User: What surface does this nanobody cover on its target, a bacterial TfoX/Sxy family protein?

Target: MNDLLAGLPALTHRRMFGAYGLYSAGRFFAIIDDGTLYLKADEALKEEFKEAGSIVFSYPMKDGEVATLNYWSLPEEALEDHELAKVWALKSIAIANPPKKR

Starting nanobody: QVQLVESGGGVVQPGRSLRLSCAASGSVSSIDIIGWYRQAPGKQRELVASIFIPDDSINYADSVKGRFTISRDNSKNTMYLQMNSLKPEDTAVYYCYAVLPSPSGRPSEGADNYWGQGTQVTVSS

Structure prediction before any mutation:
């Protein structure tokens, strides 16, 4: 997964609730869970993900309910196309919140 | 380990406002998601609002968009839910919840969910 995104500026990661979060130059833009890359979306970008067949990131609540975050799986066509994968990732980075001073 | 304590519930007339608070203590720096669920009598628990802390994004249920606002005061480890234009349909027990990393590390097995005791909100004429 990390090799697919090689070349993004200042790529770093952190562990979070059973997954990894990815930053590019301090912008949180992706979640990796069980080998699947999920990319941050806004209302417009999520429609592009949906048209490409992407699946929304979800996680279980303790009482059996499932919750979601507006993060969408990398389209299948990009899994074998590093340039297309970077195009999608850069879209998510562009809408990500700027780095915090905190 | 996180402890969550809600306050601010009550009985109000339709069209009025309430502000709920959720004070968090314990391992609060590890919280990845914090938010509010509600459960009306005889209904399933439903999401009201949540904050994904790493990116500060906020999610609202469609039924409350434009009327409710979730916010945080990091200096006090407190989350708020401002509820305006209350309707009888908003009557429920409101629960604060938090999601933290689990030692096992997998979302399907591993996220630790913490819930407050709940606070009753009743909107009645």
């Amino acid at each position: 997964m990390n090799d697919l995104l090689a070349g993004l500026p200042a790529l770093t990661h952190r562990r979070m609730f059973g997954a990894y979060g990815l930053y590019s130059a301090g912008r949180f833009f992706a979640i990796i869970d069980d080998g699947t890359l999920y990319l941050k979306a806004d209302e417009a970008l999520k429609e592009e993900f949906k048209e490409a067949g992407s699946i929304v990131f979800s996680y279980p609540m303790k009482d059996g309910e499932v919750a979601t975050l507006n993060y969408w799986s990398l389209p299948e066509e990009a899994l074998e196309d590093h340039e297309l994968a970077k195009v999608w990732a850069l879209k998510s980075i562009a809408i990500a919140n700027p780095p915090k001073k905190r | 380990q996180v402890q969550l304590v809600e306050s601010g519930g009550g009985v109000v007339q339709p069209g009025r406002s309430l502000r709920l608070s959720c004070a968090a203590s314990g391992s609060v720096s590890s919280i990845d998601i914090i938010g509010w669920y509600r459960q009306a009598p005889g209904k399933q628990r439903e999401l009201v609002a949540s904050i994904f802390i790493p990116d500060d994004s906020i999610n609202y249920a469609d039924s409350v968009k434009g009327r409710f606002t979730i916010s945080r005061d990091n200096s006090k480890n407190t989350m708020y839910l401002q509820m305006n234009s209350l309707k009888p349909e908003d009557t429920a027990v409101y629960y604060c919840y938090a999601v933290l990393p689990s030692p096992s590390g997998r979302p399907s097995e591993g996220a630790d969910n913490y819930w407050g005791q709940g606070t009753q909100v009743t909107v009645s004429s």

Reply: It covers a largely hydrophobic face formed by target M16, F17, F28, I31, Y59, M61, L69 and Y71, with charged residues such as R14, K40, K62 and K100 around it. Numbering is sequential along each chain, without an antibody scheme. All structures and binding outcomes here are computational estimates, and none has been measured.

User: Each step mutates the best binder so far, the reference. What do F52P, P54T, Y97L and A111V do?

Reply: They are predicted to destabilize the complex strongly. In the starting binder, CDR2's F52 nestles among target M16, F17, F28, I31, L69 and Y71, and P54 meets F28. In CDR3, Y97 touches target M61 and A111 touches F17. The variant cannot be placed reliably, so losing the central aromatic ring is only a plausible cause.

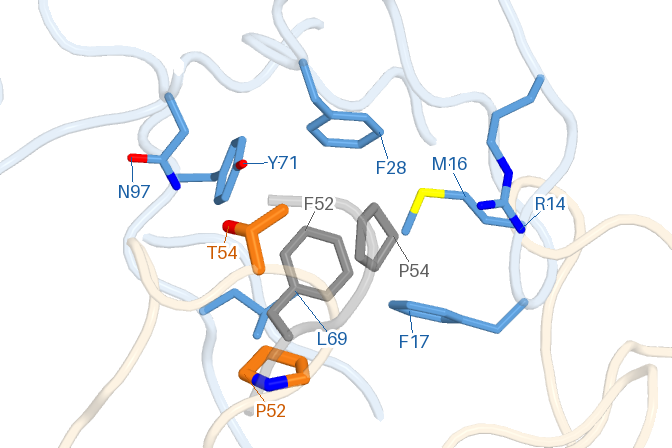
F52P and P54T laid onto the earlier pose near target M16, F17 and F28, with old side chains gray, new ones orange and target residues blue. Here and below, any dashes link polar atoms that lie close in one sampled model; some don't hold up in repeat predictions, and the text doesn't count them.

User: What about F52W, P54L, S57F and R106L?

Reply: The calculation strongly disfavors them, again with no dependable binding geometry. Binder S57 in CDR2 and R106 in CDR3 only graze target K40 and G18, respectively. Tryptophan may crowd the site F52 fills, but its effect is not isolated.

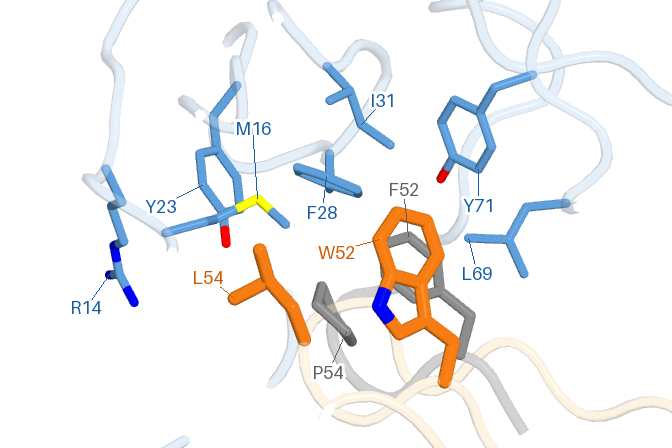
F52W and P54L near target M16, F28, I31 and Y71.

User: And P54G, D56P, S57A and S104D?

Reply: Strong destabilization is predicted. Binder D56 gives up its salt bridge to target K100, while S104 in CDR3 has no lasting contact to lose. Moving a proline and adding a glycine could reshape CDR2, though the pose is too uncertain to tell.

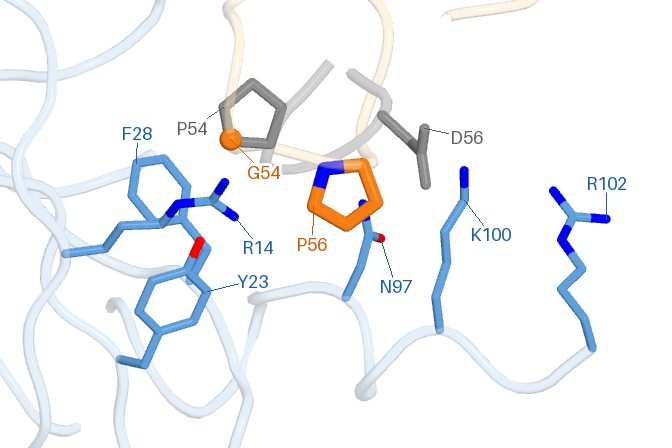
P54G and D56P near target F28, N97 and K100.

User: How do P54A and L100V fare?

Reply: Predicted stability is essentially unchanged, so the reference stays. Binder A54 keeps target F28 and adds M16, while V100 in CDR3 loses a faint touch on F17. Elsewhere, binder R106 reaches target D34, but D32 loses its salt bridge to R14. Proline appears dispensable at position 54.

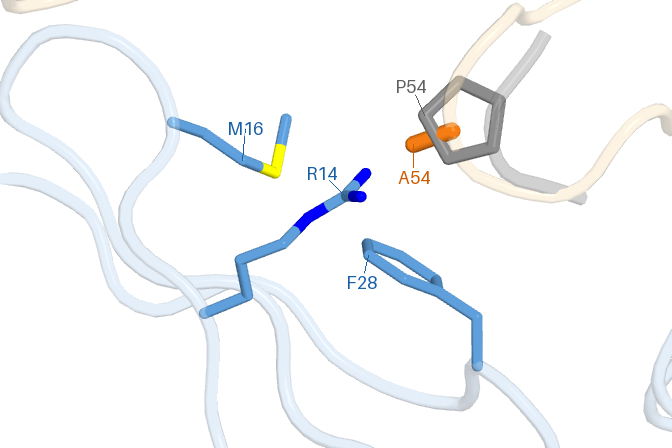
P54A beside target R14, M16 and F28.

User: What happens with D56R and R106Y?

Reply: This pair is favored by the calculation and becomes the reference. Binder R56 trades the salt bridge with target K100 for a hydrogen bond to the backbone of P98. Y106, like the arginine before it, just brushes target G18. Arginine's reach toward a backbone carbonyl may matter more than charge pairing here, but the mutations are not separated.

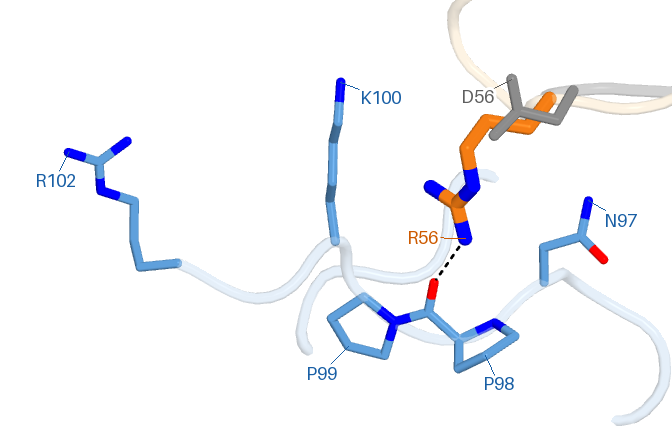
D56R beside target N97, P98 and K100.

User: What about F52Y, P54W, R56D and Y106R?

Reply: Together they are predicted to destabilize the complex greatly. Binder Y52 holds target I31, L69 and Y71 but loses M16, F17 and F28, while W54 lies against R14, M16 and F28. The restored D56 and R106 form salt bridges to target K100 and D34, and binder D32 leaves R14 and F17. Undoing the previous step may contribute, as may a hydroxyl in the greasy site around position 52.

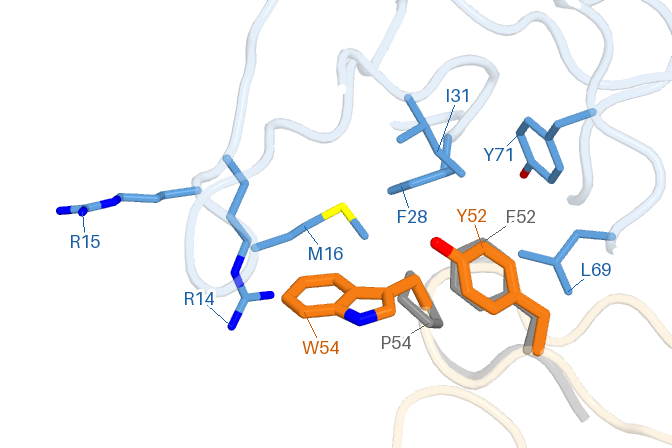
F52Y and P54W near target M16, F28, I31 and Y71.

User: And D32F with P54W?

Reply: These are predicted to stabilize the complex, and both carry forward. In CDR1, F32 gives up aspartate's bonds to target R14 and the F17 backbone and rests against Y59. W54 spreads across target M16, F17, F28 and I31, taking over M16 and F28 from binder F52. Broad aromatic coverage plausibly suits this hydrophobic patch, although the previous step shows that W54 does not guarantee a gain.

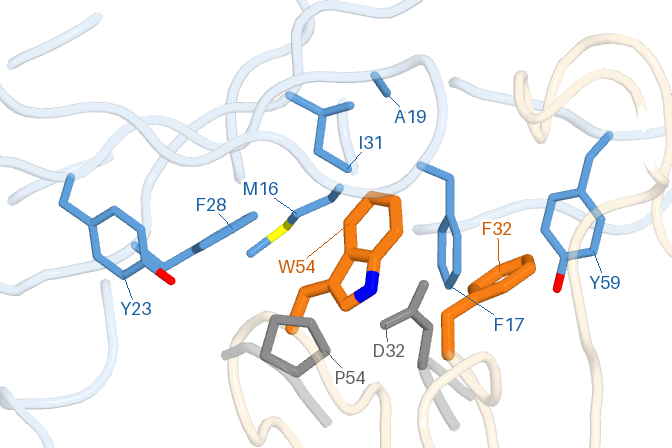
P54W and D32F among target M16, F17, F28, I31 and Y59.

User: What do D55W and A111H do?

Reply: They are heavily disfavored by the calculation. Binder D55 in CDR2 forms a salt bridge to target K40 and hydrogen bonds to Y71 and N97, while A111 pairs its backbone with target P60 and K62. Tryptophan cannot replace that carboxylate, and histidine may crowd the backbone pairing, but no trustworthy pose emerges to check either idea.

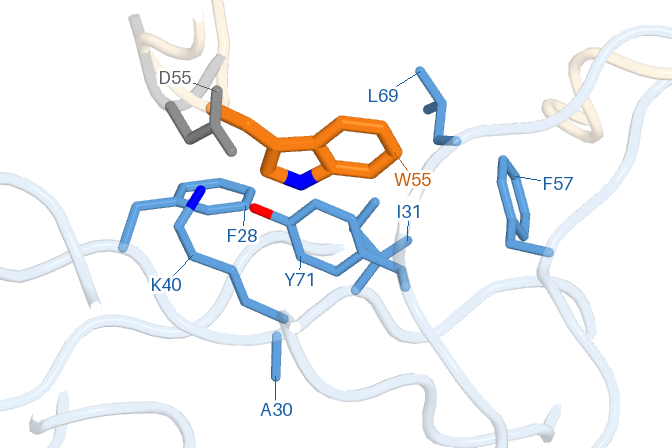
D55W laid onto the earlier pose near target F28, K40 and Y71.

User: How about D55H and R56T?

Reply: The prediction is a large destabilization. Binder H55 still touches target F28 and hydrogen-bonds to Y71, but the links to K40 and N97 disappear. T56 stays against target K100 without the bond to P98. CDR2 seems to depend on these polar anchors.

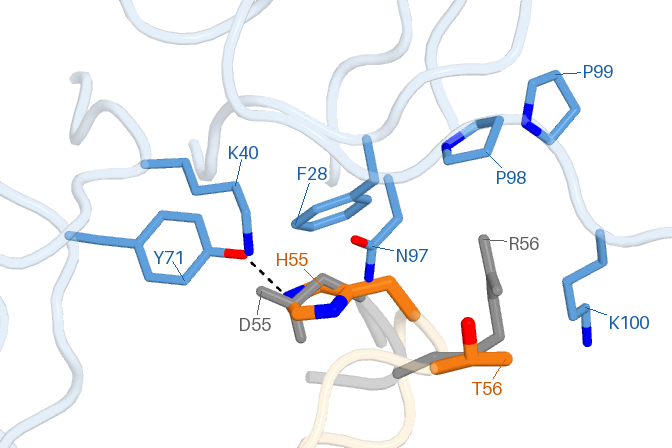
D55H and R56T near target K40, Y71, N97 and P98.

User: And R56T with G110H?

Reply: The calculation disfavors this pair. Binder T56 loses target P98 and K100 and only skims N97. In CDR3, H110 loses glycine's light touch on target P60, and neighboring A111 loses its backbone bond to K62. The milder penalty than in the previous step hints that D55 matters, though the partner mutations differ.

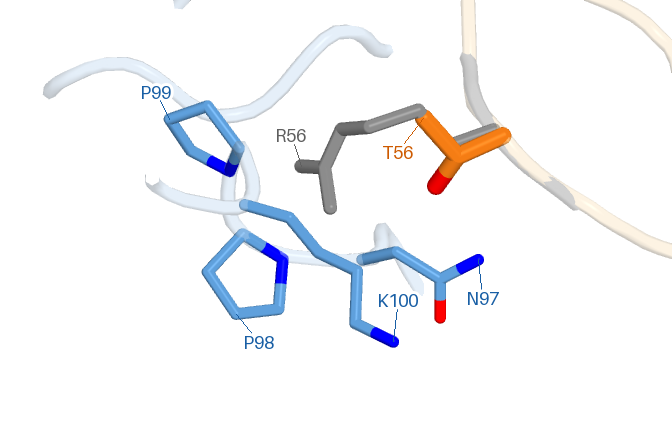
R56T beside target N97, P98 and K100.

User: What comes of W54F and Y106E?

Reply: They are predicted to destabilize the complex. Binder F54 retains target M16, F17 and F28 but falls short of I31. Y106 by now lies against target G18, D33 and D34, whereas E106 scarcely reaches G18. Both the smaller ring and an acid near those aspartates could be costly.

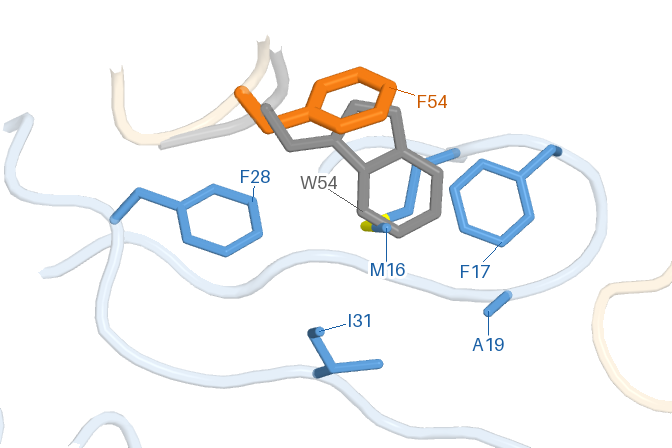
W54F among target M16, F17, F28 and I31.

User: What about I33V and N113R?

Reply: The calculation favors them, making this the new reference. In CDR3, R113 keeps asparagine's contact with target M61 and adds salt bridges to D63 and E65. V33 in CDR1 loosens its contact with target Y59, which binder V99 now meets. Charge complementarity is the likelier explanation, though V33 may contribute.

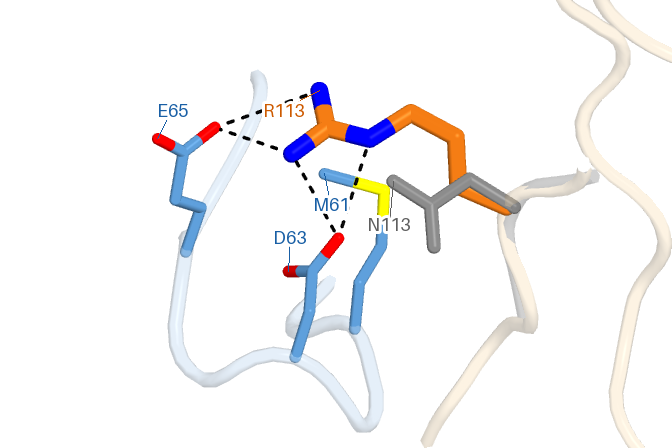
N113R beside target M61, D63 and E65.

User: How do S108G, E109G, D112Y and R113N fare?

Reply: This CDR3 set is predicted to destabilize the complex. Binder G108 loses serine's hydrogen bonds to target D33, Y112 loses the salt bridge to K62, and N113 exchanges D63 and E65 for the K62 backbone. G109 removes an acid near target D34, but any relief seems outweighed by lost bonds and perhaps a floppier loop.

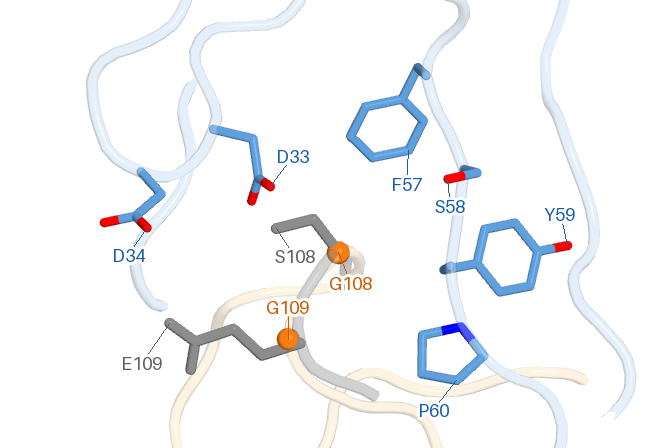
S108G and E109G near target D33, D34 and F57.

User: And L100I, S108T, E109L and D112Y?

Reply: Stabilization is predicted, and all four enter the reference. Binder T108 keeps a hydrogen bond to target D33 and adds contact with Y38 and F57. L109 rests against target D34, presumably easing the repulsion from glutamate. Y112 leans on target K62 without a salt bridge, and I100 stays clear of the target. D112Y also appears in the previous step, so it does not decide the outcome alone.

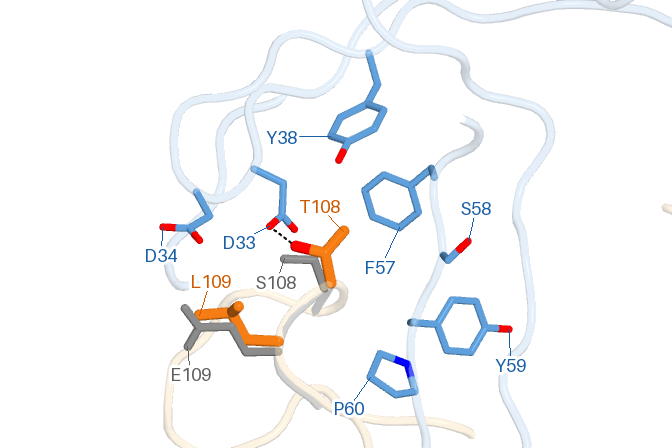
S108T and E109L near target D33, D34, Y38 and F57.

User: What do S30L, R56E, P101Y and A111W do?

Reply: The calculation disfavors them by a wide margin. Binder L30 in CDR1 and Y101 in CDR3 touch target F17, as their predecessors do. E56 swaps the bond to target P98 for a salt bridge with K100. W111 gains target Y59 and M61 but loses backbone pairing with P60, and binder G105 and Y106 leave G18. The added bulk may displace CDR3.

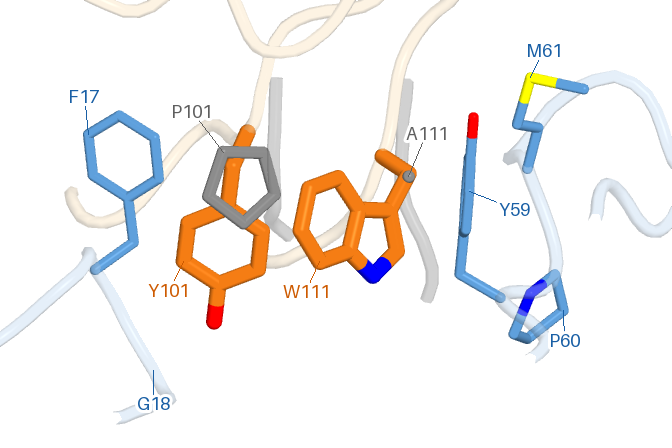
A111W and P101Y near target F17, G18, Y59 and M61.

User: What about S30Y, R56Q, V99W and T108M?

Reply: They are predicted to destabilize the complex sharply. Binder Y30 keeps target F17 and W99 adds A67 to Y59 and M61, but Q56 loses the bond to P98. M108, lacking a hydroxyl, loses the hydrogen bond to target D33, and binder Y106 leaves A19, D33 and D34. That stretch of CDR3 appears to lose its anchor.

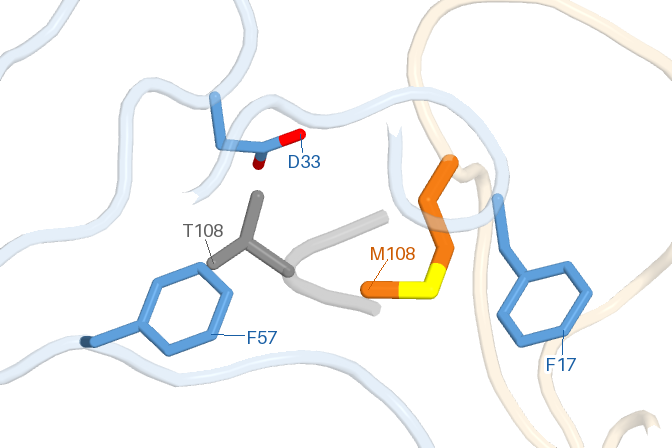
T108M near target F17, D33 and F57, with the old binder laid onto the new pose.

User: And V33L with R113H?

Reply: This pair is strongly disfavored by the calculation. Binder L33, like valine, only grazes target Y59 and L69. H113 touches target Y59 and M61 and bonds to the P60 backbone, but the salt bridges to D63 and E65 vanish, as does binder A111's pairing with K62. Histidine, shorter and mostly neutral, probably cannot stand in for arginine.

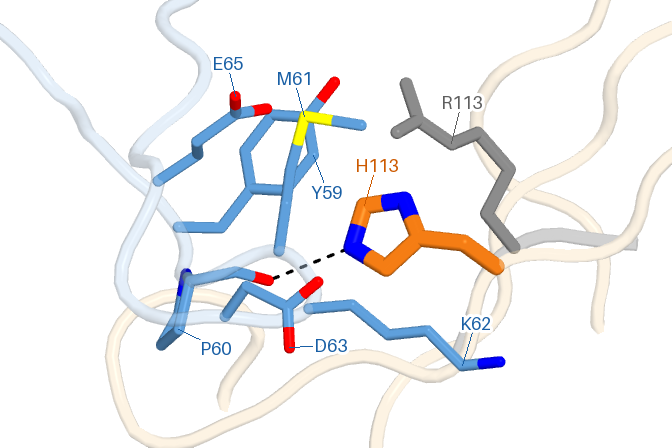
R113H near target P60, M61, D63 and E65.

User: How do Y106F and R113Q fare?

Reply: Destabilization is predicted. Binder F106 shifts from target G18, A19, D33 and D34 to F57 and Y59, suggesting that tyrosine's hydroxyl helps seat the ring at the polar edge. Q113 keeps target M61 and hydrogen-bonds to D63, but cannot form salt bridges.

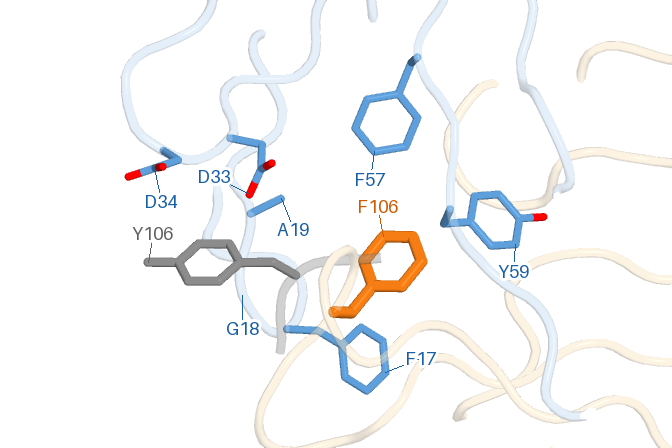
Y106F among target G18, D33, D34, F57 and Y59.

User: Which design comes out best, and what does this target want?

Reply: The best carries D32F, I33V, P54W, D56R, L100I, R106Y, S108T, E109L, D112Y and N113R. It is predicted to form a far more stable complex than the starting nanobody, with a confidently modelled interface.

Final nanobody: QVQLVESGGGVVQPGRSLRLSCAASGSVSSIFVIGWYRQAPGKQRELVASIFIWDRSINYADSVKGRFTISRDNSKNTMYLQMNSLKPEDTAVYYCYAVIPSPSGYPTLGAYRYWGQGTQVTVSS

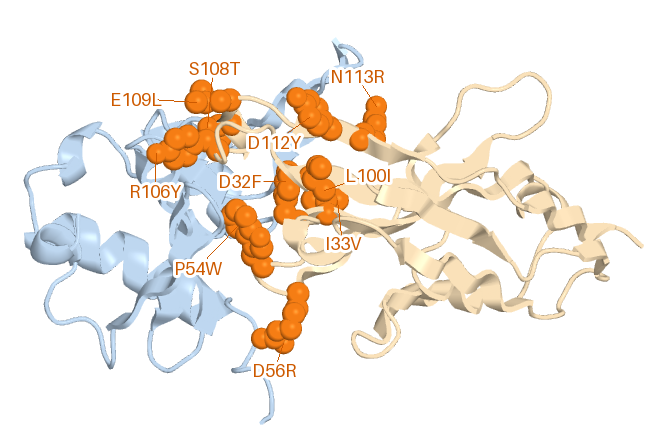
The whole final complex, with the target pale blue, the binder pale orange and side chains that differ from the start as orange spheres.

The predictions favor aromatics over the hydrophobic face: binder F52 against target I31, L69 and Y71, W54 across M16, F17, F28 and I31, and F32 on Y59. Around it, they favor an acid at binder position 55 for target K40 and Y71, arginine at 56 for the P98 backbone, and arginine at 113 for D63 and E65. Near target D33 and D34, they favor binder Y106, a small hydroxyl side chain at 108 and an uncharged residue such as leucine at 109.

They argue against replacing binder F52, D55, R56 or R113, adding bulk at A111, where the backbone pairs with target P60 and K62, or placing acids beside target D33 and D34. Since the mutations come in groups, each single-position preference remains an inference.